# A nanobody against a bacterial OsmC-like protein

A tyrosine stands on a strand of our target, a bacterial OsmC-like protein, offering a broad ring to pack against and a hydroxyl for hydrogen bonding. The binder facing it is a nanobody. All structures are predicted, and each verdict on binding comes from scoring their interfaces, not from measurement.

Target sequence: MKPLPHVYPAAASLSASGAVQMQASELPDIEIASPREFDGPGDRWSPETLLAGALASCFLLTFKAIARASKLEWQSVYCAVDATLDRSDGATRFTAFRTRVRLSVPATSDRALCERVLQKSERGCLIANSLNGERTLEMEIVAG

Starting nanobody: EVQLVESGGGLVQAGGSLRLSCVASGITLRYRILAWYRQPPGNERDWVATITAGSTSYADSVKGRFTVSRDNAKNTLYLQMNSLEPEDTATYYCWDALLFIWGQGTLVTVSS

Co-folded model of the target and the binder:
């Protein structure tokens, strides 16, 4: 890891007739629109789904690093995040993040190690650690 | 209500082929991360294959023999299984990674 601090610039633009175009240096642009719950088209990324996706991808990248350090072999891993938007303390904000992970490992794998790696991955997600709200982890581990 | 319904299982001799289908309702499969799993008798469900918007991946035991694909017009996920072996005997399930939901399964029996 390069020395801290790190800076990650991102930008967006919007024309009167277009969708939001989001960009960062050296990355493909992506289109953004409001979700259906806010009268958007519901057919592309929104700030809400980007937040959930950032959490899910952060979990997986953290998992990859911790699994390697722990010498845990694995076959596949999936992560889904439900980010709940609700009223709290007189404001509308994200109040809860439910992380579900499905991990497939070889039949000889140590289940207790799998659980510790997944738990460390959830606690080690720097994006989740930067957010307020309740966090839960539901794990499904399949050996075979 | 979201449902995944597998079909196409059956009895086949070793060396044979089958194509499994998973038809979705209540969701559109286009661009989704989907997987096939299989559960051999008396065992847990093993990962078989994954399809994303831009890639596919396979368990080592099925590479070169199985192909996962989707037909967006029919809202259907497929698993083409060639060169079947008795150890491929299992109930096969499709699974959606966003919702963490399963289909009901379809039984494949490969006789020697």

Numbering is sequential along each chain, not by an antibody scheme. The tyrosine is the target's Tyr78, with its Arg100 and Arg102 on a neighbouring strand. Each candidate is made from the running best and compared with it.

## CDR3 and the target's strands

What happens with proline in place of Ala97 and leucine in place of Phe100? In the binder's CDR3, Ala97 lies against the target's Tyr78, while Phe100 rests on its Ala80, Arg100, Val101 and Arg102.

Result: The candidate is a much poorer predicted binder, with no reliable placement on the target. Proline restricts the backbone and leucine gives up an aromatic face, so either could be responsible.

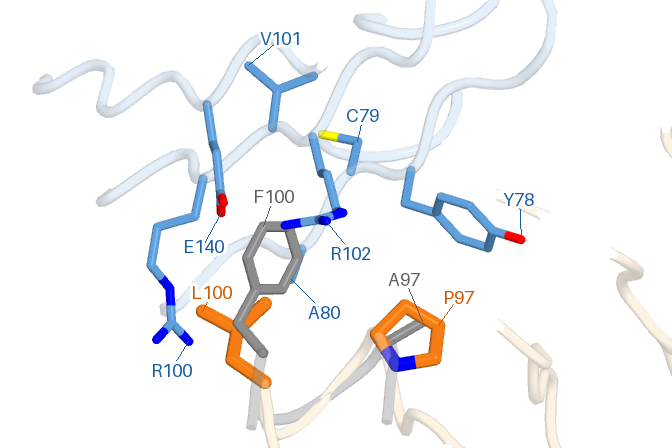
Leucine for Phe100 and proline for Ala97 near the target's Tyr78, Arg100 and Arg102, with old side chains gray, new ones orange and target residues blue. The close-ups each come from a single predicted structure, whose polar contacts are dashed; the description keeps to bonds found in a majority of the models.

What about isoleucine in place of Trp95 and methionine in place of Ala97? Both CDR3 residues touch the target's Tyr78, and Trp95 also meets its Arg102.

Result: The pair is predicted to be strongly deleterious, and the binding geometry becomes uncertain. Isoleucine probably cannot span tyrosine and arginine as an indole does, though methionine may also crowd the site.

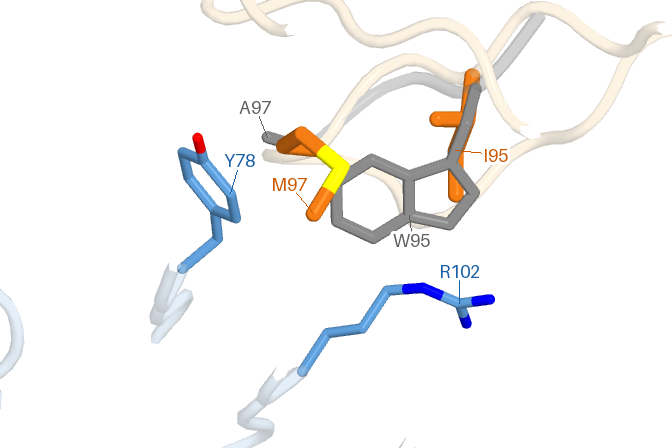
Methionine for Ala97 and isoleucine for Trp95, with the target's Tyr78 and Arg102.

How does CDR3 respond to histidine in place of Leu98 and valine in place of Leu99? Leu98 only grazes the target's Ala80 and Arg100, and Leu99 makes a backbone hydrogen bond to that arginine.

Result: This candidate is far inferior by the score and finds no convincing pose. Such light side-chain contacts hardly explain the loss; perhaps the loop changes shape.

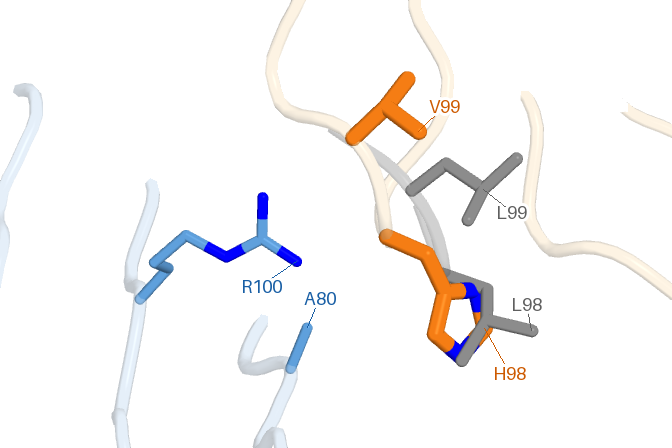
Histidine for Leu98 and valine for Leu99, with the target's Ala80 and Arg100.

## Around the target's Tyr78

Suppose the binder has methionine in place of Thr50 and isoleucine in place of Trp95: what follows? Thr50, in CDR2, packs against and hydrogen-bonds to the target's Tyr78, while Trp95 touches both that ring and the target's Arg102.

Result: It is predicted to bind much worse, with no trustworthy arrangement of the complex. Both candidates with Ile95 fare badly, but each has a second substitution that may share the blame.

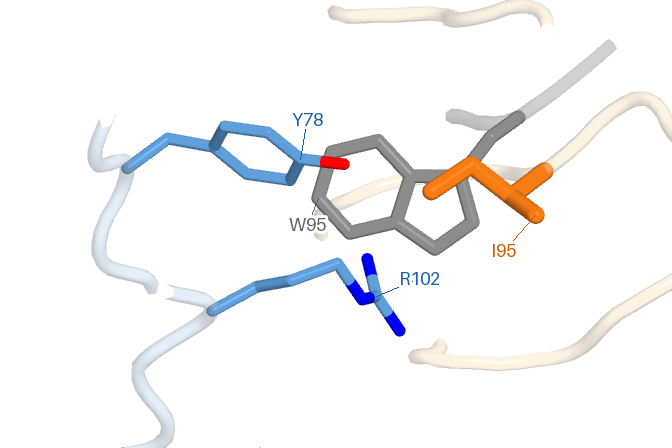
Isoleucine for Trp95, with the target's Tyr78 and Arg102.

What do we get from leucine in place of Ile33 and tryptophan in place of Phe100? The binder's Ile33, in CDR1, leans on the target's Tyr78, and its Phe100 covers the target's Ala80 and Arg100 through Arg102.

Result: We get a poorer predicted binder, whose placement is too uncertain to read contacts from. One substitution moves a branch point and the other enlarges a ring, and this candidate cannot separate their effects.

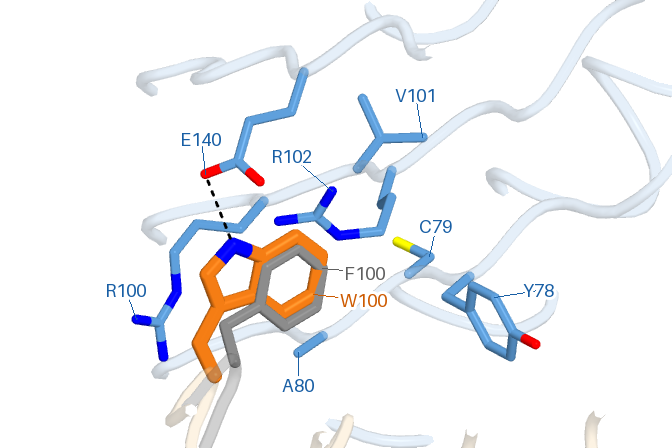
Tryptophan for Phe100, with the target's Tyr78, Ala80, Arg100, Arg102 and Glu140.

And leucine in place of Thr50 alone? The binder's threonine offers the target's Tyr78 both packing and a hydrogen bond.

Result: The substitution is predicted to be highly deleterious, leaving no dependable pose. Leucine is bulkier and has no hydroxyl, so crowding and the missing bond are both possible causes.

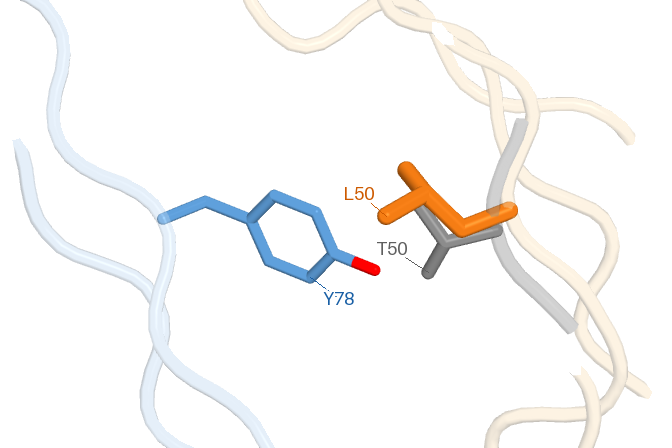
Leucine for Thr50, beside the target's Tyr78.

## CDR3 and the flanking loops

What comes of serine in place of Ala53 with tryptophan in place of Phe100? Ala53, in CDR2, has no lasting contact with the target, whereas Phe100 sits on the target's Ala80, Arg100, Val101 and Arg102.

Result: The candidate is superior by the score and becomes the running best. Trp100 keeps those contacts, extends to the target's Tyr78, Cys79 and Glu140, and hydrogen-bonds to Glu140, although the binder's Leu99 loses its backbone bond. Ser53 stays clear of the target. The indole, with its wider face and NH donor, is the likelier source of the gain, though it is not isolated here. That also casts suspicion on Leu33 in the earlier pairing.

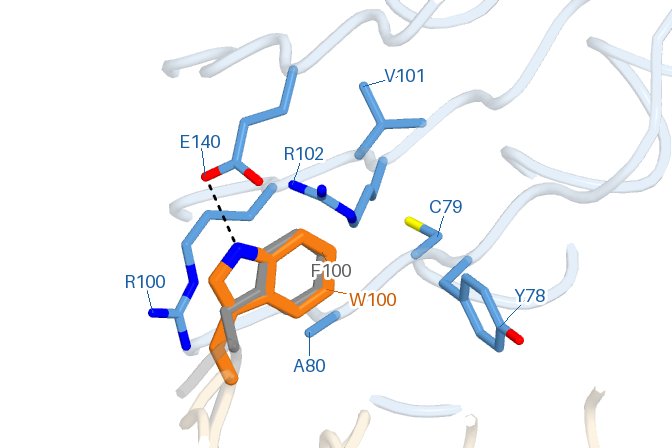
Tryptophan for Phe100, with the target's Tyr78, Cys79, Arg100, Arg102 and Glu140.

How about phenylalanine in place of Ala97 and glutamine in place of Trp100? The binder's Ala97 touched the target's Tyr78 in the starting design, and Trp100 now stretches from that tyrosine to the target's Glu140.

Result: A far poorer predicted binder emerges, without a settled orientation. Glutamine cannot cover the same surface, and a new ring at position 97 may not fit.

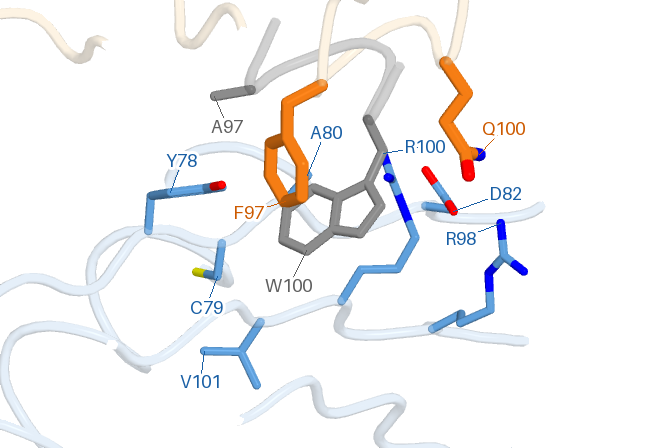
Glutamine for Trp100 and phenylalanine for Ala97, with the target's Tyr78, Ala80, Asp82, Arg98 and Arg100.

What is the effect of lysine in place of Arg30 and glycine in place of Ser55? These binder residues, in CDR1 and CDR2 respectively, make no persistent contact with the target.

Result: The pair is predicted to be beneficial and is carried forward. Neither new residue engages the target either, so the contacts do not explain the gain.

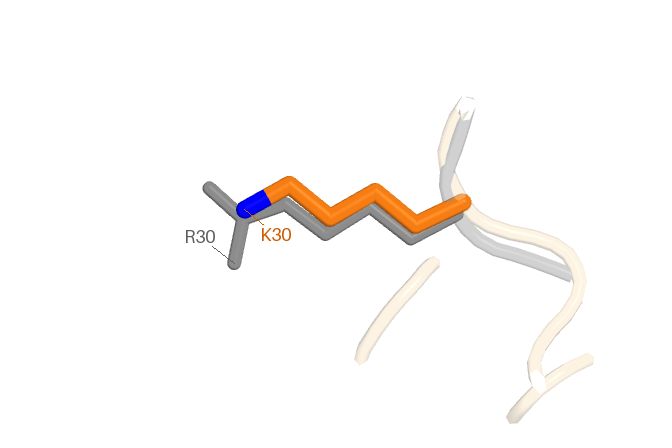
Lysine for Arg30, with no target residue close enough to draw.

Where do valine in place of Leu99 and phenylalanine in place of Trp100 take us? The binder's Leu99 now just brushes the target's Arg100, while Trp100 packs across the strands and hydrogen-bonds to the target's Glu140.

Result: The candidate is predicted to bind far worse, and its pose is unresolved. Phenylalanine cannot donate that bond, but it held a pose in the starting design, so Val99, now in a second poor candidate, is also suspect.

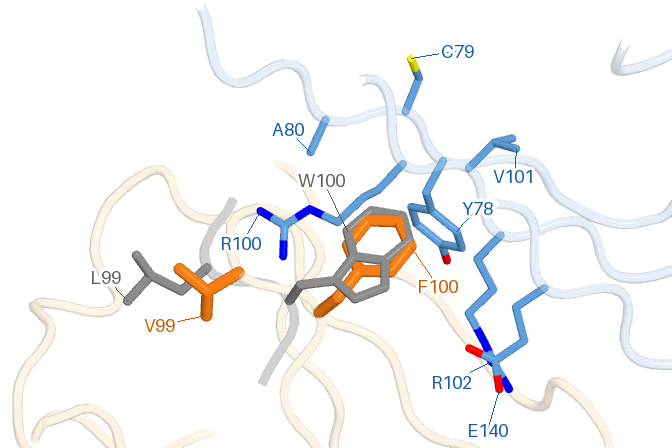
Phenylalanine for Trp100 and valine for Leu99, with the target's Tyr78, Arg100, Arg102 and Glu140.

What would glutamate in place of Trp100 do? The binder's indole lies against the target's Arg100 and Arg102, but also its Tyr78, Ala80, Val101 and Glu140.

Result: By the score it is greatly inferior, and no credible complex forms in the prediction. An acid might seem suited to arginines, but it likely sacrifices broad packing and brings negative charge near Glu140.

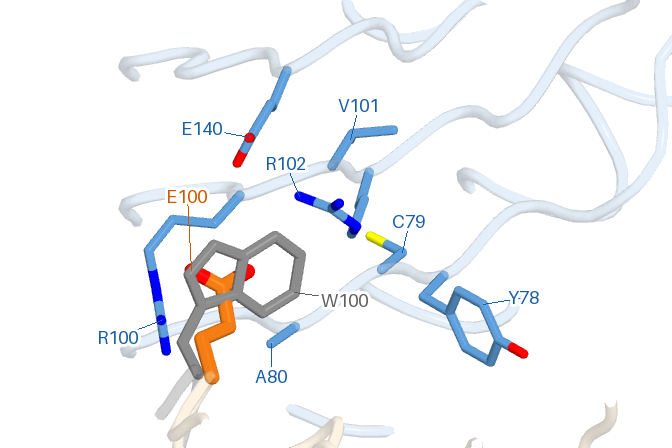
Glutamate for Trp100, with the target's Arg100, Arg102 and Glu140.

## The Tyr78 ring and the patch beside Glu140

What if we put glycine in place of Thr50? This removes a binder side chain that both packs against the target's Tyr78 and hydrogen-bonds to it.

Result: The candidate is a much better predicted binder and takes over as the running best. Gly50 scarcely reaches the tyrosine, but the binder's Ala35 now packs against it. The ring probably settles deeper into the vacated space. Since glycine also lacks a hydroxyl, bulk becomes the better explanation for leucine's showing here, and perhaps methionine's.

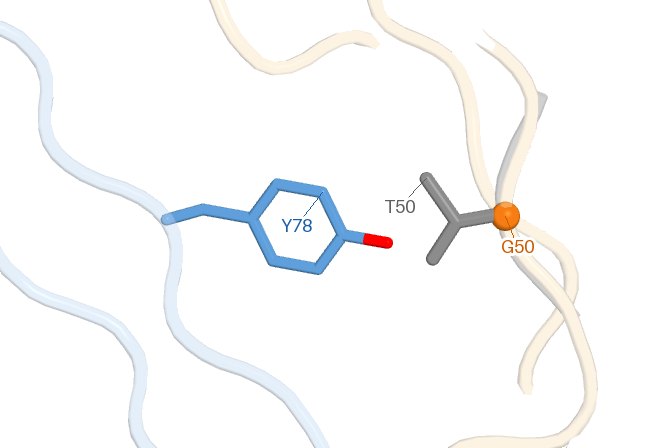
Glycine for Thr50, beside the target's Tyr78.

What follows from glycine in place of Trp95 and methionine in place of Trp100? Both binder tryptophans touch the target's Tyr78 and Arg102, and Trp100 also bonds to its Glu140.

Result: Together they are predicted to be severely deleterious, and the docking becomes unreliable. Losing both indoles presumably strips out much of the packing, though their shares cannot be separated.

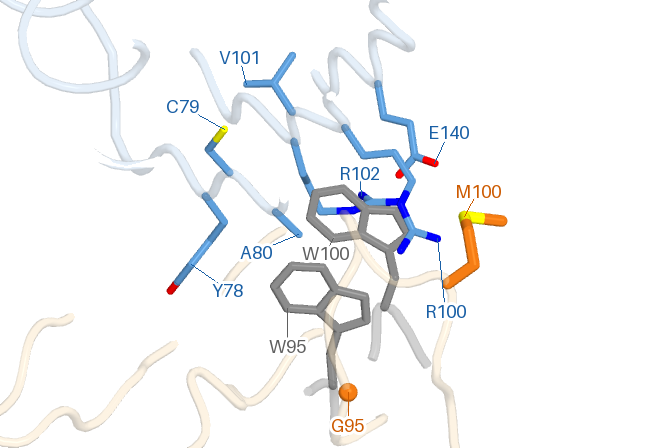
Methionine for Trp100 and glycine for Trp95, laid onto the earlier design's pose, with the target's Tyr78, Arg102 and Glu140.

How does valine in place of Ala35 fare? This small CDR1 residue lies against the target's Tyr78.

Result: The substitution is predicted to be neutral, so alanine stays. Val35 still meets the tyrosine, while the binder's Ala97 gains contact with the ring and its Trp100 loses it. The packing seems to be redistributed with no net benefit.

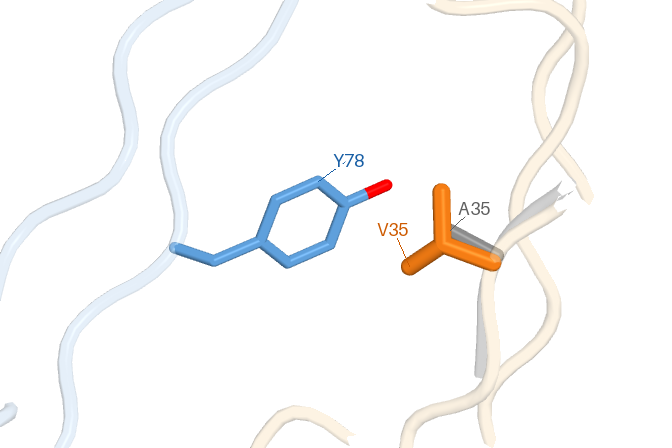
Valine for Ala35, beside the target's Tyr78.

What does glutamine in place of Trp100 do by itself? The binder's tryptophan covers the target's Tyr78 to Ala80 and Arg100 to Arg102, and bonds to its Glu140.

Result: This candidate is predicted to bind worse. Gln100 touches only the target's Ala80 and Arg100, and the binder's Ala97 picks up Tyr78. Glutamine can donate hydrogen bonds, yet makes none to Glu140, suggesting that a rigid ring is needed both to fill the patch and to position the donor.

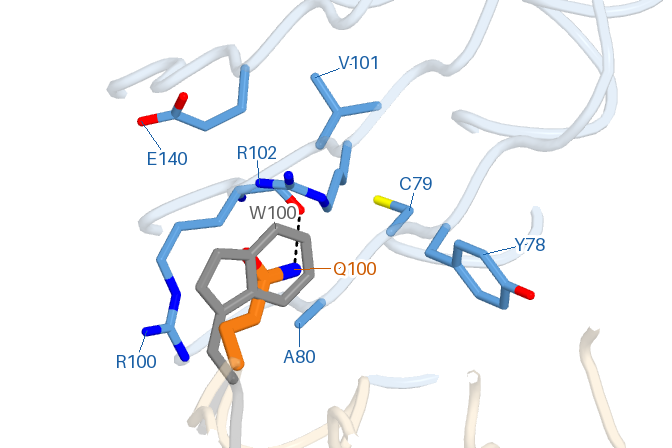
Glutamine for Trp100, with the target's Ala80, Arg100, Arg102 and Glu140.

And threonine in place of Gly50 with phenylalanine in place of Trp100, both starting residues? The binder's Gly50 hardly touches the target's Tyr78, while Trp100 reaches from that ring to the target's Glu140.

Result: The combination is markedly inferior by the score. Thr50 regains its packing and hydrogen bond with Tyr78, the binder's Ala97 meets that ring, and Leu99 recovers its backbone bond. However, Phe100 lacks the target's Tyr78, Cys79 and Glu140, the binder's Ala35 loses Tyr78, and its Trp47 loses the target's Ser104. The restored bonds apparently do not make up for a poorer fit.

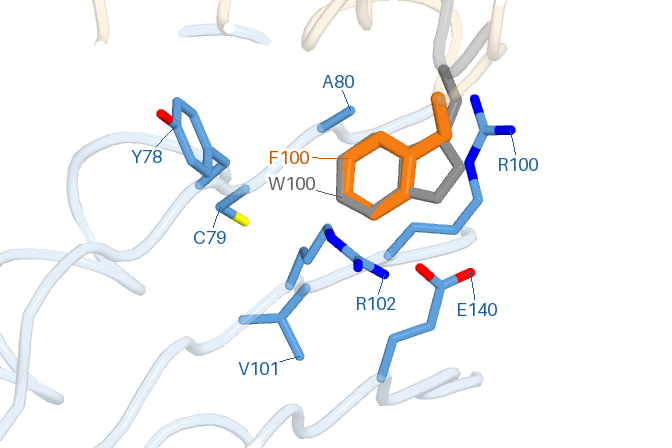
Phenylalanine for Trp100, with the target's Ala80, Arg100, Val101, Arg102 and Glu140.

## The whole interface

The overall best carries Lys30, Gly50, Ser53, Gly55 and Trp100. It is predicted to bind far better than the starting nanobody, with a confidently modelled interface.

Final nanobody: EVQLVESGGGLVQAGGSLRLSCVASGITLKYRILAWYRQPPGNERDWVAGITSGGTSYADSVKGRFTVSRDNAKNTLYLQMNSLEPEDTATYYCWDALLWIWGQGTLVTVSS

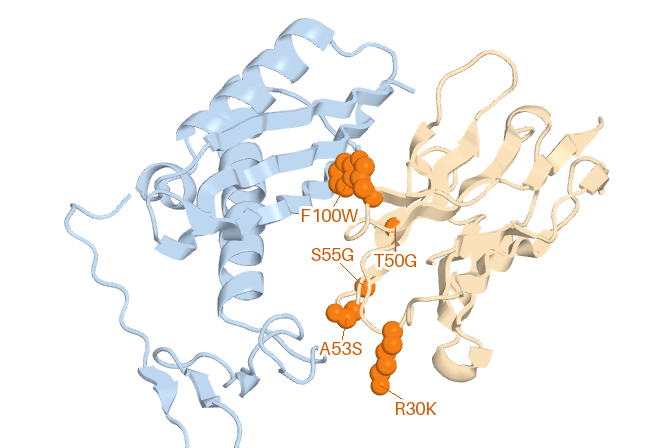
The final complex, with the target pale blue, the binder pale orange and side chains that differ from the start as orange spheres.

So what does this target want? The predictions favor a roomy, largely nonpolar cradle for its Tyr78, lined by the binder's Ile33, Ala35, Trp47 and Trp95, with Trp47 supplying a hydrogen bond. Glycine suits position 50, and either alanine or valine suits 35. At binder position 100 they favor tryptophan, spanning the strands and bonding to the target's Glu140.

The binder's Tyr37, Trp95 and Trp102 lay aromatic side chains against the target's Arg102, and its Glu44 forms a salt bridge with the target's Arg111. Of these, only Trp95 is varied, and never alone.

The predictions argue against bulk at binder position 50 and against glutamine or glutamate at 100. More tentatively, since the evidence comes from paired substitutions, they favor keeping Ile33, Trp95, Leu98 and Leu99, and avoiding proline or large side chains at 97.